The target is the tRNA/rRNA methyltransferase SpoU type domain-containing protein, from Bacteria.

Target sequence: MSTFDLIVGIHSIAEAIICRPNSVRKIIATQDGLKEFRKKTRLDKELKQFDVKTVGPHEVQKMAEQFYKELEMTFQRVPSQIFMVVDPVETYDLAWLYEEIDKSDRYKILCLDQVTDVHNAAAIMRTAAFYGVNCVVTGAKGHFGTGPSFARIASGAIEHVDIVICSSLPKAITKLIEKGVSVIGFSEHASEGGEGVDTSGHVALVLGAEDVGMSNAVSRVVEHRVAIKPLGNIKSLNVSVAAAIAMERWLK

Starting binder, a 66-residue minibinder and the first reference: MSRNVILNAEEYEIVDAAVDFLRDNFDDEEYEDAPPEEREAADAIAQAIKFLIRAKRAYIRRMQAQ

Folding the sequences together gives this model.
Amino acid sequence: MSTFDLIVGIHSIAEAIICRPNSVRKIIATQDGLKEFRKKTRLDKELKQFDVKTVGPHEVQKMAEQFYKELEMTFQRVPSQIFMVVDPVETYDLAWLYEEIDKSDRYKILCLDQVTDVHNAAAIMRTAAFYGVNCVVTGAKGHFGTGPSFARIASGAIEHVDIVICSSLPKAITKLIEKGVSVIGFSEHASEGGEGVDTSGHVALVLGAEDVGMSNAVSRVVEHRVAIKPLGNIKSLNVSVAAAIAMERWLK
Amino acid sequence: MSRNVILNAEEYEIVDAAVDFLRDNFDDEEYEDAPPEEREAADAIAQAIKFLIRAKRAYIRRMQAQ
Repeated sequence: MSTFDLIVGIHSIAEAIICRPNSVRKIIATQDGLKEFRKKTRLDKELKQFDVKTVGPHEVQKMAEQFYKELEMTFQRVPSQIFMVVDPVETYDLAWLYEEIDKSDRYKILCLDQVTDVHNAAAIMRTAAFYGVNCVVTGAKGHFGTGPSFARIASGAIEHVDIVICSSLPKAITKLIEKGVSVIGFSEHASEGGEGVDTSGHVALVLGAEDVGMSNAVSRVVEHRVAIKPLGNIKSLNVSVAAAIAMERWLK
Repeated sequence: MSRNVILNAEEYEIVDAAVDFLRDNFDDEEYEDAPPEEREAADAIAQAIKFLIRAKRAYIRRMQAQ
């Protein structure tokens, strides 16, 4: 586990500053990078509270490369001549989740079963943030990484959606059902719709891997299974697209 | 046709304990790649857990209503 994250991209930097200003360690930029950042974000006042180091264009990329190397990541040139060093985003366990549910009138959950591709996970996180999903739950095995690559791809969405990592997703699902959460699973082989499911209270959507769907263990414990009906010759959707449709149908 | 079992308070405590026991001690993931006949046992246990949870929730709702 790294002791810091790198945030690149003007919008991701702005989101982190707004959501967790106390986690910001330093901002490194050129004068032109700061000018563009201020123009696009209007966070001039907020910047005053941080350690902002202004350097030349060659030096900003050289410094970024050193941080990438420390994180054991392949270097990519930072866009807009600005980047930020922050504390890592926090993840939570099931005990935390159960307490959050008990405090809430309506808690919206997205369970990801075997979603390991970071680009699919980041797209799902962005859509989840758009729909006000409270958290994403994933198993400790076969999940996407929450490191700096994921934070960059998620475009600040990681700041708005909590991430819960559990040891057993099937056991977590049975506990969610026991707590009164309406759990809907997506399966290409489902014949059931979802028309009768009451989603006005706590609700969880379960998505599996694009090619295999939900694991057998997860599928056995889900009470309601639905499919997005293909009307043509292609029988499945990318998991991030399926997630967006499911969120539109059941999480608004 | 699905029917909820009507529990009294003592039966509720037994069902609550049974759900915890089965959930904590049944390793469904061990059966992920098992032959179909072994999966029948996993299916049966999963259905039992779901049935017991349904009974628990019906009791809780009844107590909350009065």

Every structure and outcome below is a structure prediction model's opinion of the interface; none was measured in a laboratory.

Trial 1 makes three substitutions in the binder, R23G+E29R+E32Y. R23, on helix 1, packs on the target's K171 and K175, hydrogen bonds to T174 and forms a salt bridge with E178. In the loop, E29 packs on P170, while E32 packs on S215 and N216 and hydrogen bonds to the backbone of N216 and A217. The combination is predicted to weaken binding, and the reference stays. The model finds no placement it trusts for the new residues. Glycine has no side chain to replace arginine's contacts, which may be part of the cost, but the three changes cannot be separated.

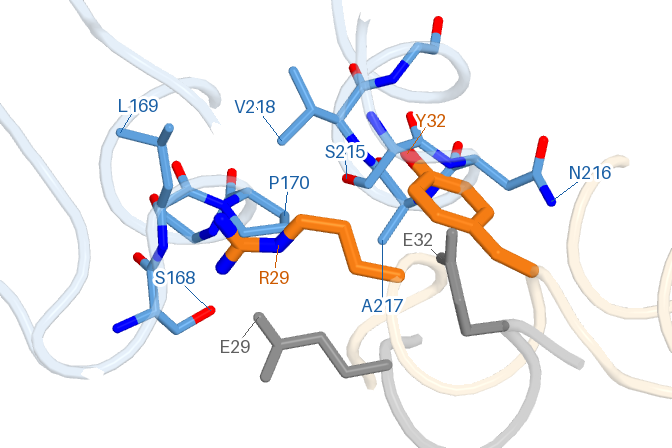
E29R and E32Y near target residues P170, S215, N216 and A217, with the old side chains gray, the new ones orange and the target blue, the variant laid onto the earlier design's pose. These views use one predicted model apiece and draw its polar contacts as dashes; the discussion ignores those that don't recur across predictions.

Trial 2 is the single substitution I53S. I53 sits on helix 2 of the binder and packs on T174, I177 and E178 of the target. The variant is predicted to bind worse, so I53 is kept. No reliable position emerges for S53. Serine is smaller and more polar than isoleucine, so it probably fills the space beside I177 poorly.

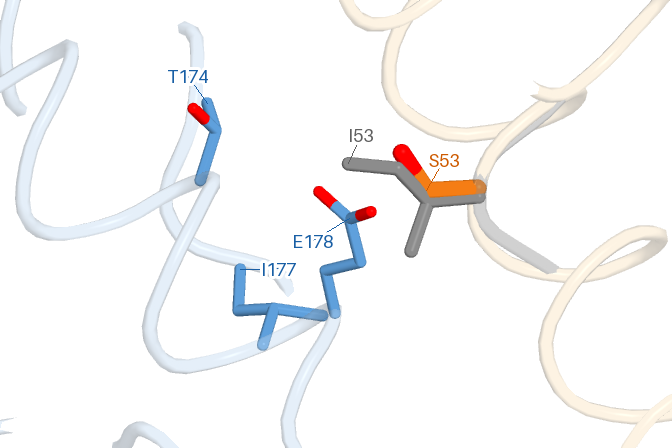
I53S beside target residues T174, I177 and E178, with the variant laid onto the earlier design's pose.

Trial 3 is K50Q, also on helix 2. The side chain of K50 hydrogen bonds to the backbone of the target's R220 and V222 and packs on V221, with the like charge of R225 close by. The substitution is predicted to be harmful, and the reference does not change. Q50 has no confidently modelled contacts, so the cause is unclear; one possibility is that its polar end suits V221 poorly.

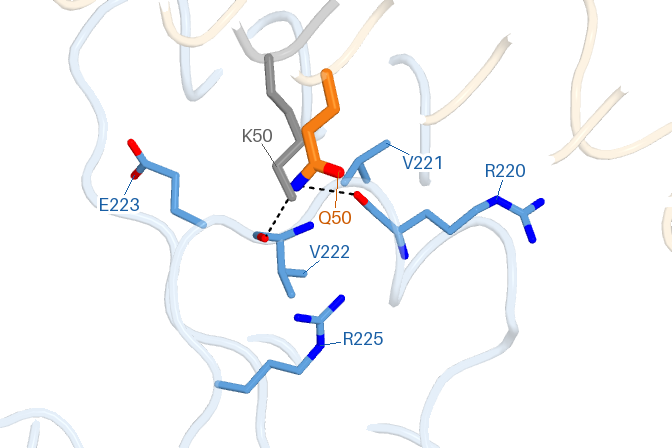
K50Q near target residues R220, V221, V222 and R225.

Trial 4 returns to helix 1 with R23M alone. The arginine has the same contacts as in trial 1: K171 and K175, T174, and the salt bridge with E178. This time the substitution is predicted to be harmless, about level with the reference, and it is not carried forward. The binder settles in a different pose, where M23 packs on P170 and K171. Methionine's nonpolar side chain may make up in packing for what it loses in polar contacts.

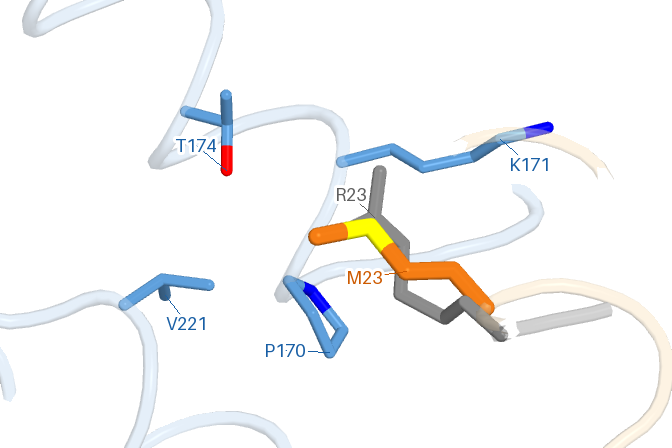
R23M near target residues P170, K171 and T174, with the old binder laid onto the new pose.

Trial 5 pairs two helix 2 substitutions, R39Q+K50L. R39 makes only slight contact with the target's N216 and R220; K50 has the contacts described in trial 3. The pair is predicted to strengthen binding and becomes the new reference. L50 keeps the packing on V221, and Q39 has no steady contact. Nearby, D28 trades a salt bridge with R220 for a hydrogen bond to S168, and Y31 now packs on N216. A nonpolar leucine probably suits V221 well, though R39Q may contribute too.

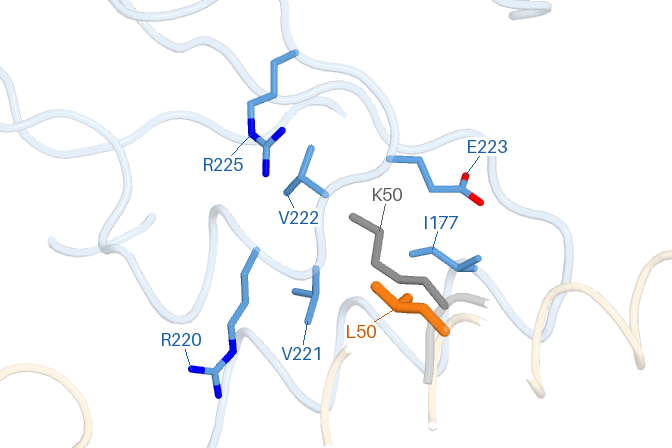
K50L near target residues R220, V221, V222 and R225.

Trial 6 adds S2K+R23I+E32P to that reference. S2, near the start of the chain, has no steady contact. R23 holds its earlier contacts and adds a backbone hydrogen bond to K171, and the side chain of E32 hydrogen bonds to the backbone of N216 and A217. The trio is predicted to diminish binding, and the reference stands. The pose shifts: I23 packs on P170, K171 and V221, while K2 and P32 touch nothing steadily. Proline's side chain cannot hydrogen bond as glutamate's does, a likely part of the loss.

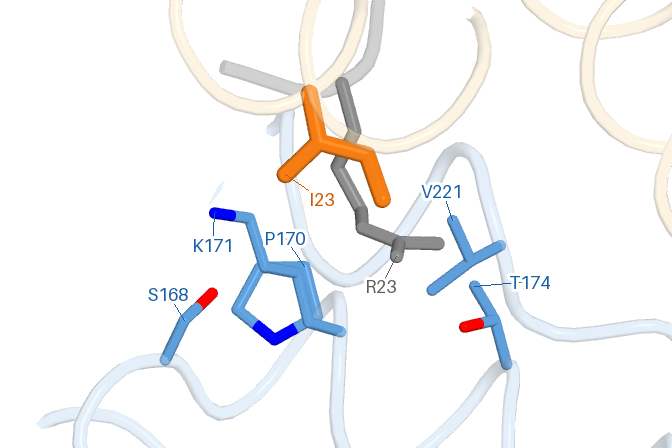
R23I near target residues P170, K171, T174 and V221, with the old binder laid onto the new pose.

Trial 7 is I49E. I49, on helix 2, packs on the target's T174. The computed ranking barely moves, so the substitution is predicted to be harmless, and the reference keeps I49. E49 still packs on T174, while contacts in the loop rearrange, some lost and some gained. The carbon chain of glutamate is probably enough to rest against a threonine.

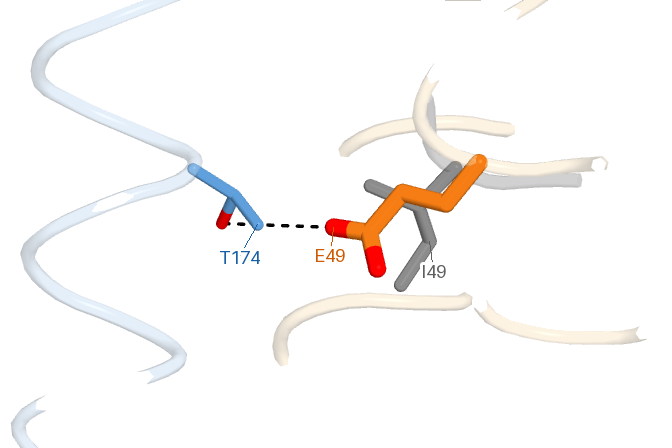
I49E beside target residue T174.

Trial 8 combines R23D+E32P+A46L. R23 and E32 have the contacts given in trial 6, and A46, on helix 2, packs on the target's R220. The set is predicted to weaken binding severely, and none of it is kept. None of the three new residues is placed with confidence. An acid at 23 could meet E178 with like charge, but it would also lie near two lysines, and the trial does not show which substitution costs most.

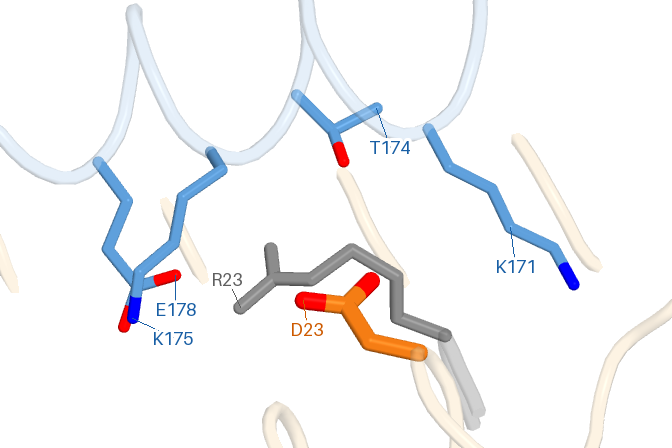
R23D near target residues K171, T174, K175 and E178, with the variant laid onto the earlier design's pose.

Trial 9 is R57D alone. R57, toward the end of helix 2, packs on E178 of the target. The substitution is predicted to be very harmful, and R57 remains. D57 has no dependable modelled position. The simplest reading is charge: aspartate would set a negative group near the negative E178, where arginine brings a positive one.

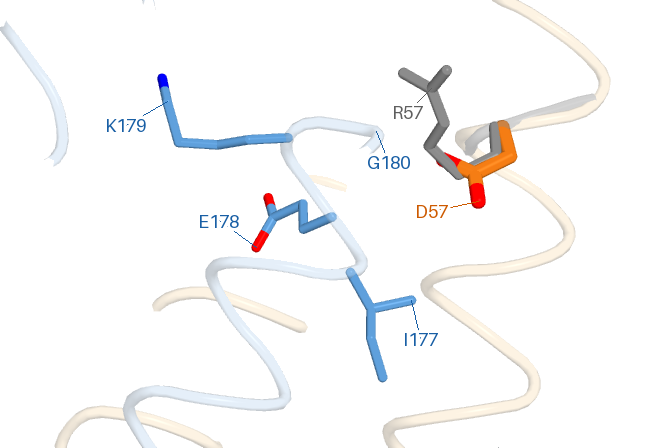
R57D near target residues I177, E178 and G180, with the variant laid onto the earlier design's pose.

Trial 10 is Y31Q, in the loop. Y31 packs on N216, A217 and R220 of the target. The variant is predicted to bind better, and Q31 joins the reference. Q31 itself makes no steady contact, but around it E32 packs on S215, Q39 hydrogen bonds to R220 and A42 packs on R220. Perhaps the smaller, more polar glutamine leaves R220 freer to meet these neighbors.

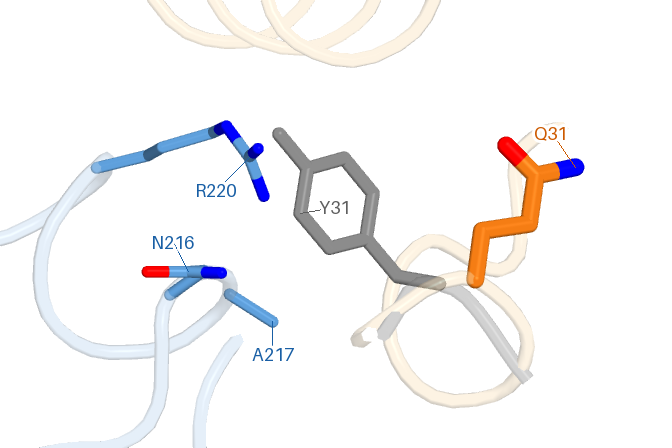
Y31Q near target residues N216, A217 and R220.

Trial 11 makes the substitutions R23H+E29L+Q39E. R23 contacts K171, T174, K175 and E178; E29 hydrogen bonds to S168 and packs on S168 and P170; Q39 hydrogen bonds to R220. Together they are predicted to be harmful, and the reference is unchanged. H23 keeps T174 and K171 but loses the salt bridge with E178, L29 has only a backbone hydrogen bond to R220, and E39 gains a salt bridge with R220. Leucine's side chain cannot hydrogen bond to S168, which may account for some of the loss.

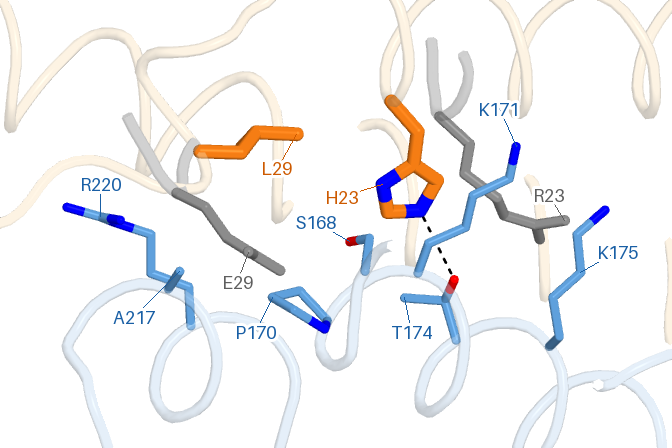
R23H and E29L near target residues S168, P170, K171, T174 and R220.

Trial 12 is D43E. D43, on helix 2, packs on the target's R220 and forms a salt bridge with it. Predicted binding stays about the same, and D43 is retained. E43 makes the same two contacts, as might be expected when the negative charge is preserved and the side chain is only slightly longer.

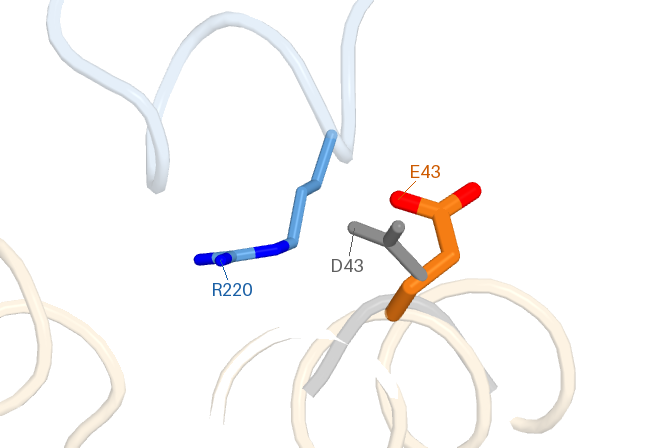
D43E beside target residue R220.

Trial 13 is V19I. V19 lies on helix 1 and makes only slight contact with the target's E178. The substitution is predicted to be helpful, and I19 is carried forward. The contact with E178 is as slight as before, so the listed contacts do not explain the gain.

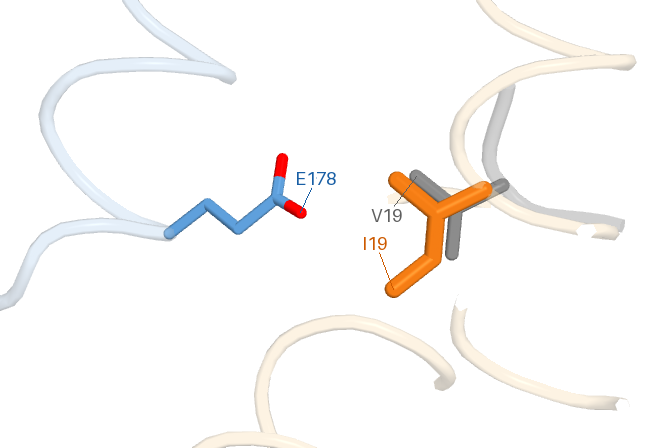
V19I near target residue E178.

Trial 14 is R23K alone. R23 packs on K171 and K175, hydrogen bonds to T174, forms a salt bridge with E178 and makes a backbone hydrogen bond to K171. Lysine here is predicted to diminish binding greatly, so the reference keeps arginine. K23 has no trustworthy modelled contacts to explain the drop. Since lysine is also positive, charge alone does not seem to be enough at this position.

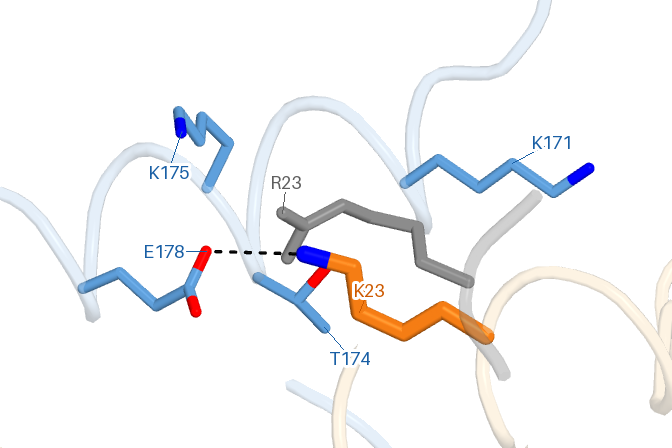
R23K near target residues K171, T174, K175 and E178.

Trial 15 is D28M, in the loop. D28 packs on A217 of the target. The substitution is predicted to make little difference, and D28 stays. M28 packs on P170 and K171 instead, while Q39 packs on R220 and the side chain of Q47 hydrogen bonds to the backbone of R220. One set of modest contacts may simply be replacing another.

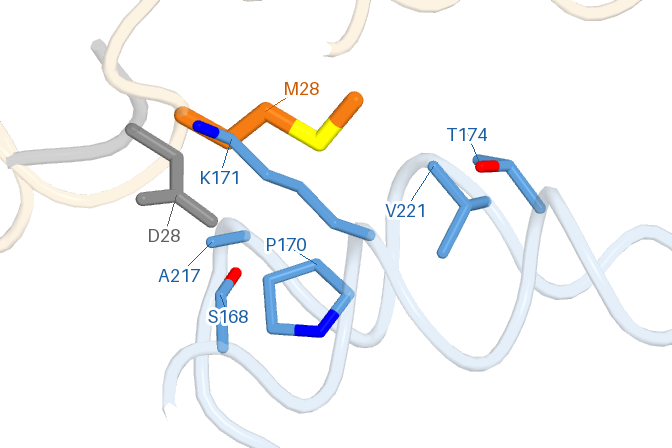
D28M near target residues P170, K171 and A217.

Trial 16 places three substitutions on helix 2, A42L+L50I+R57K. A42 packs on R220, L50 packs on V221, and R57 packs on E178 and G180 while its side chain hydrogen bonds to the backbone of E178. The trio is predicted to bind worse and is dropped. L42 and I50 keep their packing, but K57 is left with a hydrogen bond to the backbone of I177. The lost contacts at 57 are a plausible cause, though not an isolated one.

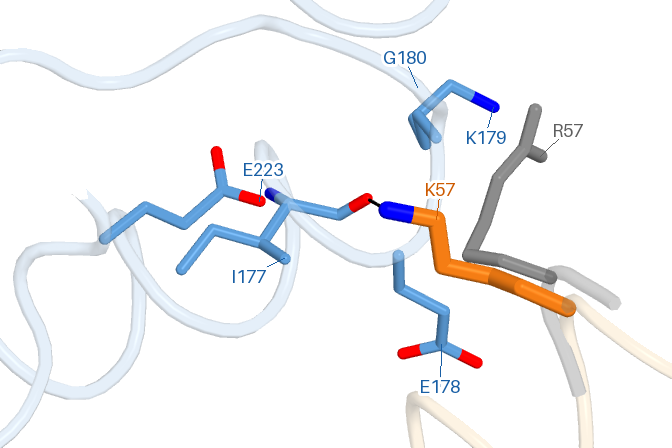
R57K near target residues I177, E178 and G180.

Trial 17 is E30F+K56A. E30, in the loop, has no steady contact; K56, on helix 2, packs on the target's E178 and forms a salt bridge with it. The pair is predicted to weaken binding by a wide margin, and both original residues remain. Neither F30 nor A56 touches the target steadily. Alanine carries no charge to pair with E178, a likely cost, but E30F may add to it.

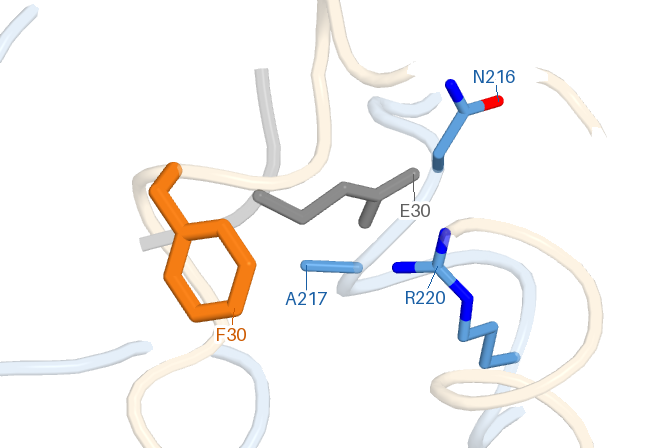
E30F near target residues N216, A217 and R220.

Trial 18 is D16S+F26L+E30M. D16, on helix 1, sits near the like charge of E178; F26, in the loop, makes slight contact with K171; E30 has no steady contact. The set is predicted to boost binding and becomes the reference. S16 makes no steady contact, L26 packs on K171, M30 makes slight contact with R220, and E29 gains a salt bridge with K141. Removing a negative charge near E178 may help, but the three effects are not separated.

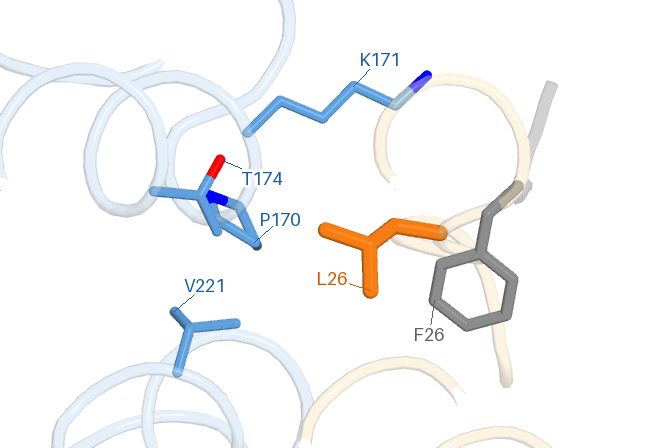
F26L near target residues P170, K171 and T174.

The overall best is the design from trial 18, which carries D16S, V19I, F26L, E30M, Y31Q, R39Q and K50L and is predicted to bind far better than the starting binder.

Final binder: MSRNVILNAEEYEIVSAAIDFLRDNLDDEMQEDAPPEEQEAADAIAQAILFLIRAKRAYIRRMQAQ

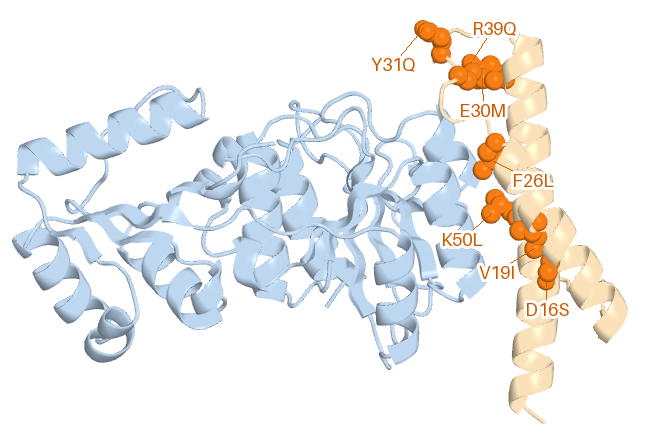
The whole final complex, with the target pale blue, the binder pale orange and the side chains that differ from the start shown as orange spheres.

What this target wants, as far as the predictions show, is a binder whose charges answer E178 and R220 and whose nonpolar side chains cover the surface between them. Around E178, they favor positive residues on helix 2. R57 is the clearest case: aspartate is heavily penalized, and lysine also fares worse, though in company. K56 appears useful for the same reason, but its removal was tried only alongside E30F. On helix 1, R23 is best left as arginine. Lysine alone is strongly disfavored and methionine alone is tolerated, though in an earlier reference and a different pose; the other replacements lost in combinations.

Around R220, the predictions favor an acid at 43, where aspartate and glutamate do equally well. Q39 and the small A42 and A46 also meet R220 in the final design, but the evidence on each comes only from combined changes. At 31, glutamine is preferred to tyrosine.

Between these charges, I53 should stay nonpolar and large enough to pack on T174 and I177, since serine fares worse. Position 49 is more forgiving and accepts glutamate. At 50, leucine against V221 looks favorable and glutamine does not, although leucine arrived with R39Q.

In the loop, E32 hydrogen bonds to N216, and every set that replaced it did worse, as did both sets that replaced E29; neither was tested alone. D28 can become methionine at little predicted cost. I19 is favored for reasons the contacts do not show, and L26, S16 and M30 are supported only as a group. Above all, the predictions advise against putting an acid near E178 at position 57, trimming I53 to a small polar residue, or assuming that lysine can stand in for arginine at 23.